Swapping side chains on a nanobody against DNA-entry nuclease

The surface this nanobody covers is a patch of helices and adjoining loops on DNA-entry nuclease from Paenibacillaceae, with aromatic, aliphatic and charged side chains close together. The structures here are all modeled, so every effect on binding is a prediction and nothing has been measured.

The target, possibly one domain of the protein: MQGDGVRYDRYNRMLYHPDYHPNQGKPYTTKENAYLCKHYIRGQVKTLALDMGRTEHSIRQHVNELRRLGQFDHYKSMVFKDE

The starting nanobody: DVQLVESGGGLVNPGGSLRLSCAASGRTGSVIIMGWFRQAPGKEREFVVAITLSGHTEDAVSLEGRFTISRDNAKNTVYLQINSLRPEDTAVYYCASGRAAIGLDLSSESYYDYWGQGTLVTVSS

Predicted complex (target, then binder):
């Protein structure tokens, strides 16, 4: 509330704030697209947006674009090995 | 501000297991990543493992998967399970918290704004 200067839109989605959204406006990497598509679950988008440092609006907009391009399932199924 | 309090350190035998806890309090709404670092005597502090709000984890490859992190978002608490303990795991273990990492790279200390005072783990030799 008055602690952080955080503001919300009419859908209760956090507006841009530099401390919460350090990645806002940056291109998505392949790893980020895979992470996004694997964790894009109804009821959990607010948490996902915070994880990724982007506004919820940006996350939803990007998912819509990936779906329109037919790329959502591709990224969701992608496997990365840390080694 | 965020306060981090570690617990669970102590003396353990080689091959044993230990579970550390770290509870966050204060302005926890900005706690996006939480992680564990350690500092052995005479060494620089090193990354161990970290976790995001959604449960994405990253661990240091050199630790061979022996360190597992979990997170209870309702309690603002993370846990570090340490298995197959070795004398070289002796260190002060620090809990840290911060904002979203760039590129999902959780291992850089620069993303962690708040640090606990540490809890000592000693593995007998």
């Amino acid at each position: 509330m008055q602690g952080d200067g955080v503001r919300y839109d009419r859908y209760n989605r956090m507006l841009y704030h530099p401390d919460y959204h350090p990645n806002q406006g940056k291109p998505y990497t392949t790893k980020e697209n895979a992470y996004l598509c694997k964790h894009y679950i109804r009821g959990q988008v607010k948490t996902l947006a915070l994880d990724m440092g982007r506004t919820e609006h940006s996350i939803r907009q990007h998912v819509n674009e990936l779906r329109r391009l037919g790329q959502f399932d591709h990224y969701k199924s992608m496997v990365f090995k840390d080694e | 501000d965020v306060q981090l309090v570690e617990s669970g350190g102590g003396l353990v035998n080689p091959g044993g297991s230990l579970r550390l806890s770290c509870a966050a309090s204060g302005r926890t709404g900005s706690v996006i990543i939480m992680g564990w670092f350690r500092q052995a005597p005479g060494k620089e502090r090193e990354f161990v493992v970290a976790i995001t709000l959604s449960g994405h984890t990253e661990d240091a490859v050199s630790l061979e998967g022996r360190f597992t992190i979990s997170r209870d978002n309702a309690k603002n608490t993370v846990y570090l399970q340490i298995n197959s303990l070795r004398p070289e795991d002796t260190a002060v273990y620090y809990c840290a918290s911060g904002r979203a990492a760039i590129g999902l790279d959780l291992s850089s200390e620069s993303y962690y704004d708040y640090w606990g005072q540490g809890t000592l783990v000693t593995v007998s030799s």

Numbering runs straight along each chain, without an antibody numbering scheme. Swaps are always in the binder, and each variant is built on the best design so far and compared with it.

1. For binding to the target, S to A at position 54 with L to I at position 104 is predicted to be neutral. In CDR2, A54 gives up serine's side-chain hydrogen bond to target D51 but keeps the backbone one. In CDR3, I104 rests against target Y35 as the leucine does. The serine hydroxyl therefore seems dispensable, and the starting design stays in place.

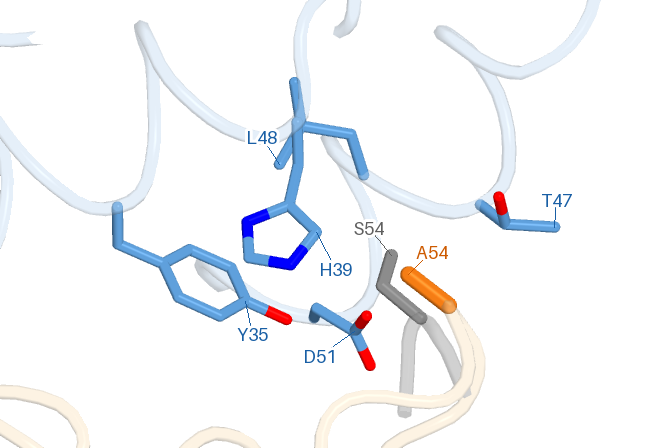
S to A at position 54 near target Y35, T47 and D51, with the old side chain gray, the new one orange and target residues blue. Here and below, any dashes link polar atoms that lie close in one sampled model; only those that persist from model to model count as bonds in the text.

2. When G to R at position 103 and L to R at position 104 are introduced, predicted binding is weakened. Binder G103 originally grazes target K31 and E32, while L104 lies against target Y35. The variant has no reliable modeled placement, so its contacts are unknown. Two long cations may be hard to fit near that lysine.

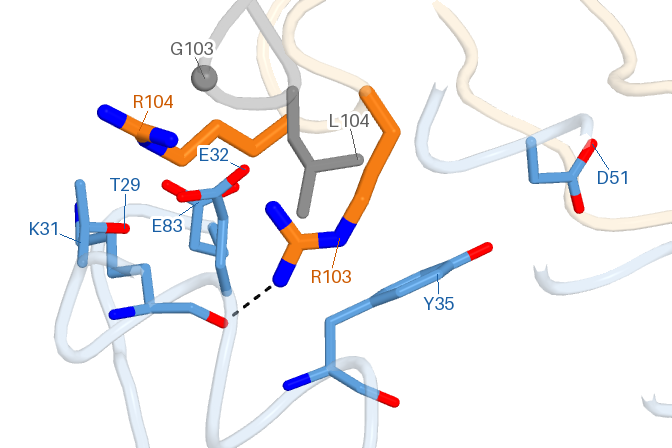
G to R at position 103 and L to R at position 104, with target K31, E32 and Y35.

3. Versus the best design so far, the variant with R to S at position 27 and S to D at position 54 is predicted to be a much weaker binder. It finds no dependable position on the target. The first swap removes CDR1's salt bridge partner for target D4, and the second puts a carboxylate where serine hydrogen-bonds to target D51. Repulsion between the aspartates is plausible, though either swap could be responsible.

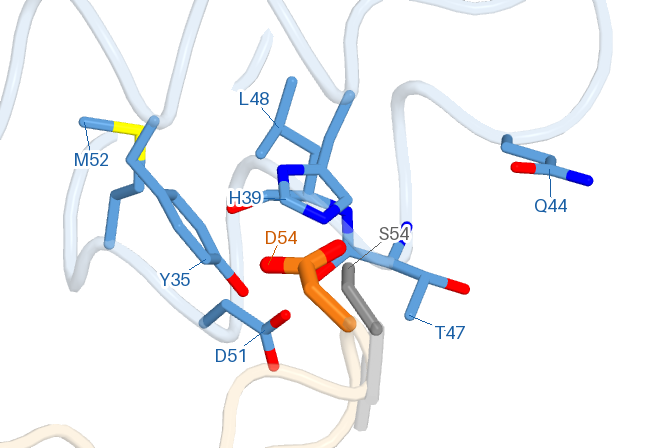
S to D at position 54, overlaid on the earlier design's pose, with target T47, L48 and D51.

4. Where I to A at position 32 and L to R at position 53 are made, predicted affinity is about preserved. In CDR1, A32 only brushes target L50, which isoleucine packs against. R53 keeps leucine's contacts with target T47 and L50 and its backbone hydrogen bond to D51, presumably because arginine's long stem can stand in for leucine. Neither swap is kept.

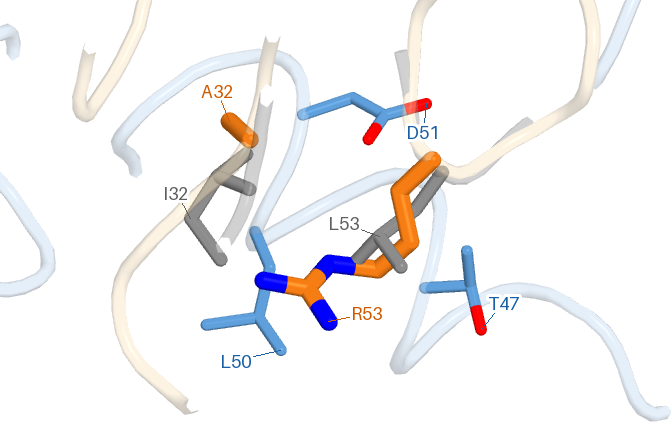
I to A at position 32 and L to R at position 53, with target T47, L50 and D51.

5. R to Q at position 99 with I to W at position 102 is predicted to be detrimental. Both sit in CDR3, where R99 leans on target D19 and I102 skims target N23 and K26. The variant's placement is uncertain, and either losing the positive charge beside an aspartate or adding a bulky indole could be the cause.

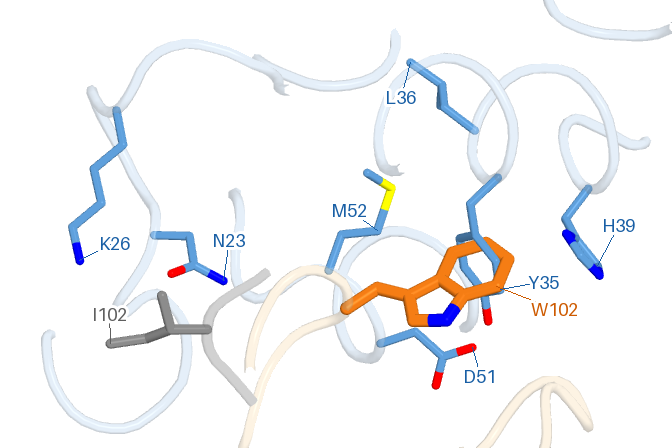
I to W at position 102, overlaid on the earlier design's pose, with target N23, K26 and Y35.

6. When I to Q at position 32 and I to T at position 102 go in, modeled binding is weakened. No trustworthy complex emerges. Since alanine passes at position 32 in variant 4, losing isoleucine's contact with target L50 seems insufficient as an explanation. A polar amide may suit that leucine poorly, or the binder's CDR3 may miss I102.

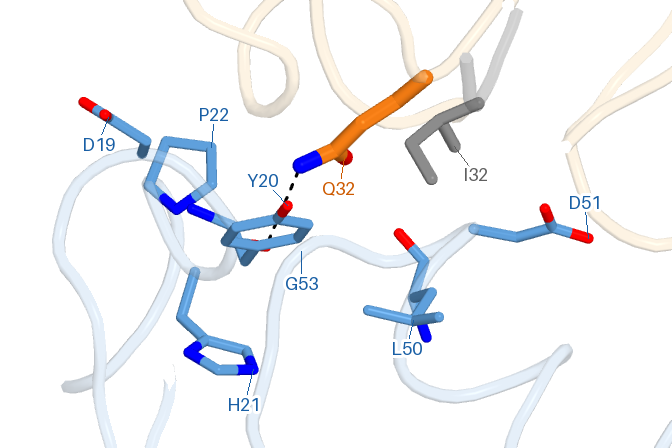
I to Q at position 32, with target Y20, L50 and D51.

7. The variant with L to H at position 53 and R to H at position 99 is predicted to be the weaker binder. How it sits is unresolved. Histidine is less hydrophobic than the leucine lying on target T47 and L50, and, being mostly uncharged, it is probably a poorer partner than arginine for target D19.

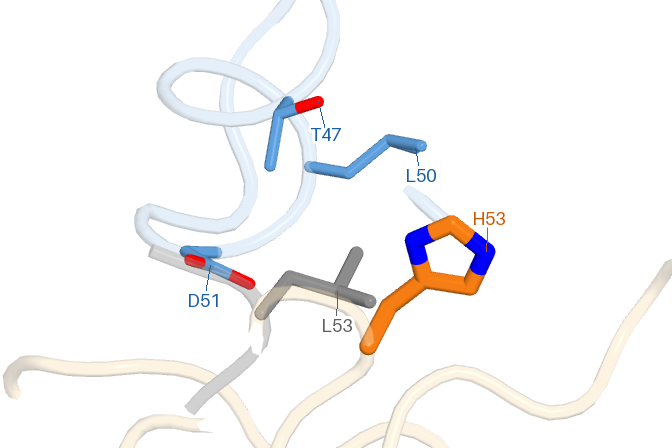
L to H at position 53, with target T47, L50 and D51.

8. Where R to I at position 99 and A to Y at position 101 are made, predicted affinity falls sharply. The model cannot settle on a binding mode. Binder A101 hydrogen-bonds through its backbone to target N23, and a tyrosine could crowd the loop out of that position. Isoleucine, meanwhile, offers target D19 no charge.

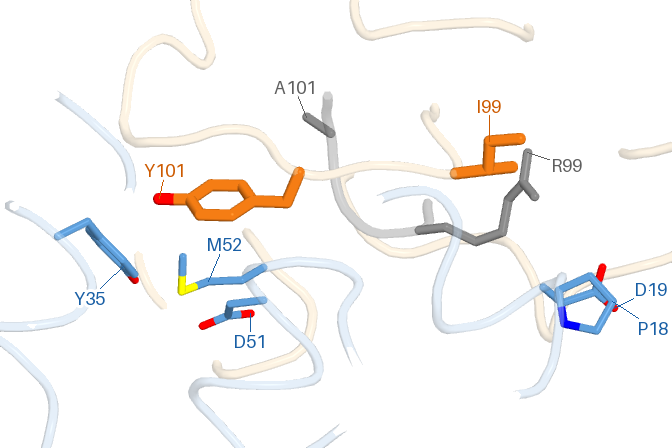
R to I at position 99 and A to Y at position 101, with target D19, Y35 and D51.

9. For predicted binding, R to Y at position 27 with R to N at position 99 is detrimental. The original arginines meet target D4 and D19 respectively, and the variant has no clear placement. Taking two positive charges away from acidic loops is a reasonable explanation, though their shares cannot be separated.

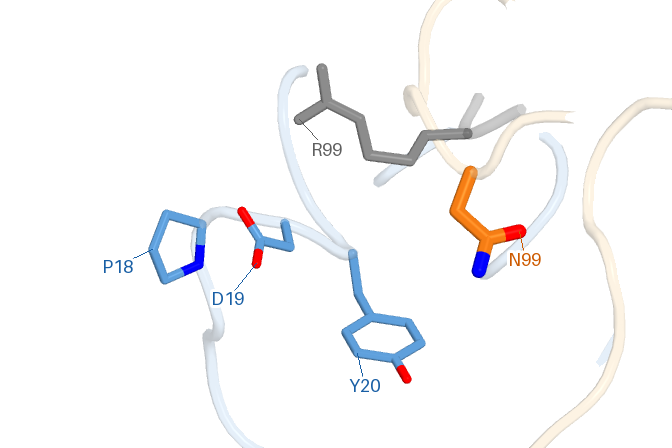
R to N at position 99, overlaid on the earlier design's pose, with target P18, D19 and Y20.

10. When R to L at position 99 and A to T at position 100 are introduced, predicted binding is greatly weakened. Again there is no convincing complex. Binder A100 lightly touches target P22 and the stretch from L50 to G53, where a branched threonine may not fit. Every variant lacking R99 so far fares worse, which suggests the arginine matters, but each carries a second swap.

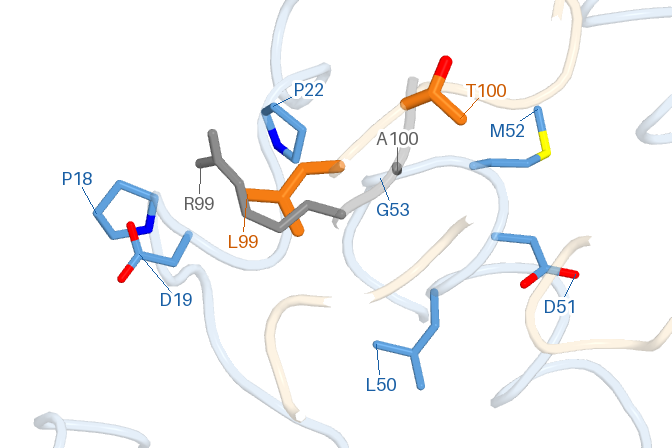
R to L at position 99 and A to T at position 100, with target D19, P22 and D51.

11. Versus the best design so far, still the starting one, the variant with S to L at position 54 and H to V at position 56 is predicted to be a far stronger binder. L54 keeps the backbone hydrogen bond to target D51 and trades the side-chain one for packing against target Y35, H39, Q44, T47 and L48. V56 retains histidine's contact with target Y35 and adds H39. The pair appears to fill a largely nonpolar hollow that serine leaves open, and both swaps carry forward.

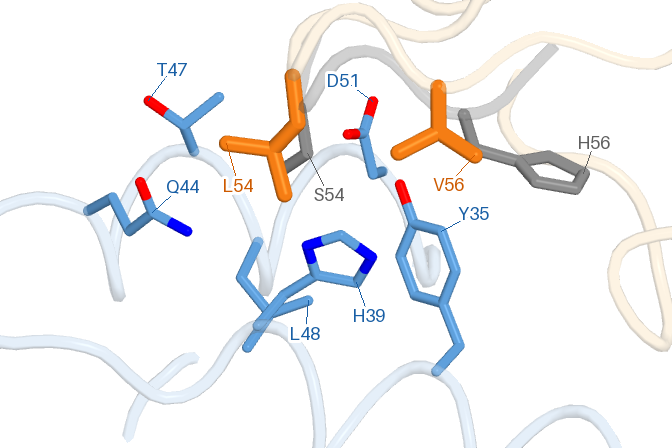
S to L at position 54 and H to V at position 56, with target Y35, H39, Q44, T47, L48 and D51.

12. Where S to D at position 30 and L to S at position 54 are made, modeled affinity drops steeply. S54 regains its side-chain hydrogen bond to target D51, but of leucine's packing only the T47 contact survives. Hydrogen bonds from binder T52 to target Y35 and binder A101 to target N23 also go. Position 30 loses only a glancing touch on target Y20, so emptying the hollow is the likelier cause.

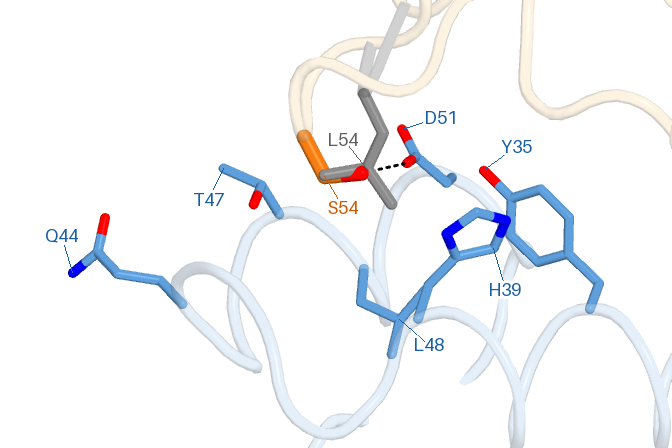
L to S at position 54, with target Y35, H39, L48 and D51.

13. G to Y at position 29 with S to D at position 30 is predicted to be beneficial. Glycine scarcely reaches target Y20, whereas Y29 lays its ring against target D19 and Y20. D30 makes no lasting contact. Binder T28 now meets target Y20 and binder R99 forms a salt bridge with target D19, while binder R27 loses its bridge to target D4. The added aromatic surface is the likelier source of the gain, and both swaps are kept. Carrying D30 here also points to position 54 as the problem in variant 12.

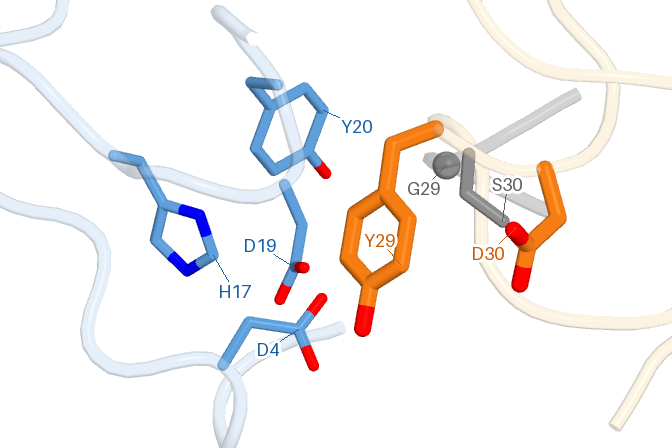
G to Y at position 29 and S to D at position 30, with the old binder overlaid on the new pose, near target H17, D19 and Y20.

14. When T to V at position 28 and L to R at position 54 are introduced, predicted binding is weakened. V28 sits against target Y20 just as threonine does. R54 gains hydrogen bonds to target T47 and the backbone of Q44 but abandons Y35 and H39, and binder V56 loses target H39 too. The new polar bonds apparently do not repay the lost packing.

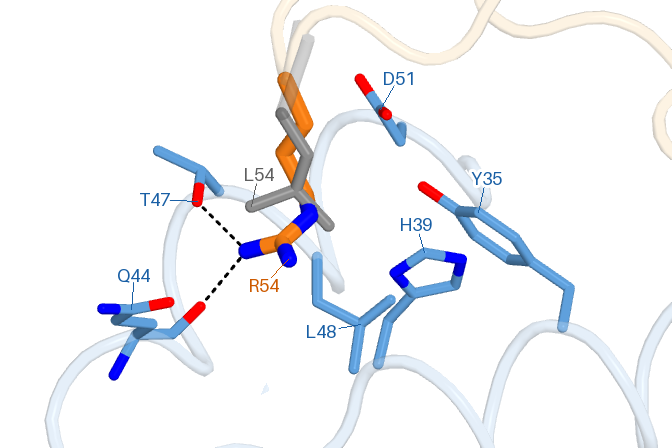
L to R at position 54, with target Y35, H39, Q44 and T47.

15. The variant with V to I at position 31 and Y to S at position 111 is predicted to be the stronger binder. Neither position, in CDR1 and CDR3 respectively, holds a contact with the target before or after, so direct contacts do not explain the result. Elsewhere, binder Y29 reaches target H17 and binder E58 forms a salt bridge with target K31, perhaps through a small shift in the loops. Both swaps carry forward.

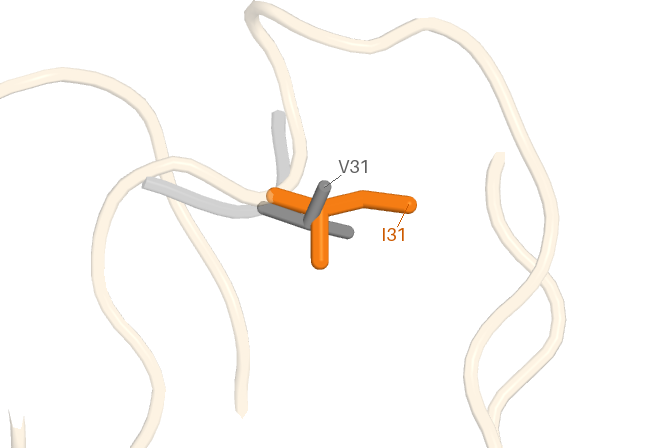
V to I at position 31, with no target residue near enough to be drawn.

16. Where L to D at position 54 and G to Y at position 103 are made, predicted affinity plunges. The variant cannot be placed with confidence. Aspartate would put a negative charge in leucine's hollow beside target D51, echoing variant 3. Tyrosine may also disturb the backbone hydrogen bond from binder G103 to target N23.

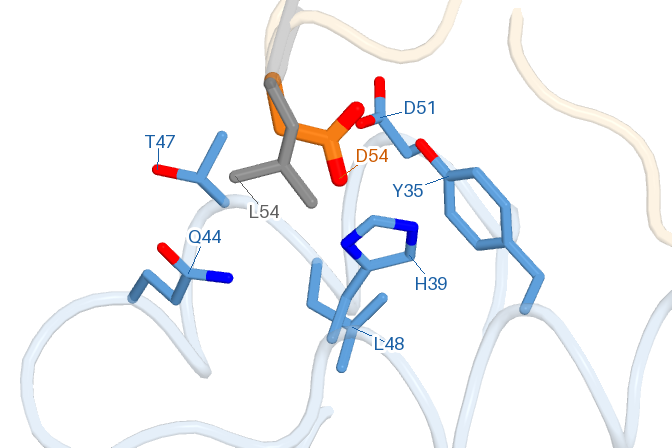
L to D at position 54, overlaid on the earlier design's pose, with target Y35, H39, L48 and D51.

17. For binding to the target, T to S at position 57 with I to E at position 102 is predicted to be neutral. Position 57 in CDR2 stays clear of the target either way. E102 exchanges isoleucine's packing on target P22 for a salt bridge with target K26, and binder Y29 loses target H17. The gains and losses seem to cancel, and the swaps are not kept.

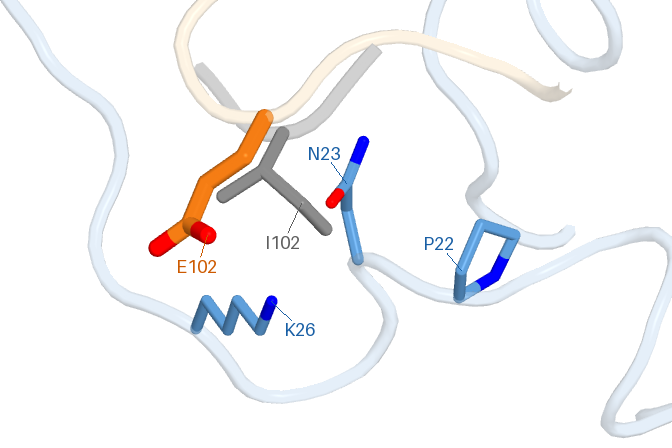
I to E at position 102, with target P22, N23 and K26.

The best design overall is variant 15, which differs from the start at Y29, D30, I31, L54, V56 and S111. It has a confidently modeled interface and is predicted to bind far better than the starting nanobody.

Its sequence: DVQLVESGGGLVNPGGSLRLSCAASGRTYDIIIMGWFRQAPGKEREFVVAITLLGVTEDAVSLEGRFTISRDNAKNTVYLQINSLRPEDTAVYYCASGRAAIGLDLSSESSYDYWGQGTLVTVSS

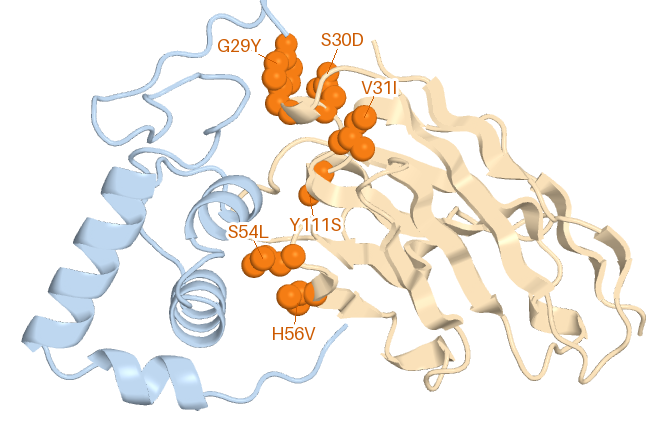
The whole final complex, with the target pale blue, the binder pale orange and side chains that differ from the start as orange spheres.

What the predictions favor most is nonpolar packing from CDR2 onto the target's helices. That means leucine at binder position 54, in the hollow lined by target Y35, H39, Q44, T47 and L48, with valine beside it at 56. Binder T52 and the backbone at 53 and 54 supply hydrogen bonds to target D51.

On the target's loops, the models favor an aromatic ring at binder position 29 against H17, D19 and Y20, and arginine at 99 to pair with D19. Small residues at binder positions 100, 101 and 103 seem to let CDR3 lie close to target P22 and N23, while an aliphatic side chain at 104 covers target Y35. Binder positions 32, 53 and 102 accept some substitutions.

The predictions argue against aspartate, arginine or a return to serine at 54, against replacing R99, and against extra bulk at 100, 101 and 103. Since all swaps come in pairs, these single-position preferences are inferences, best supported at 54 and 99.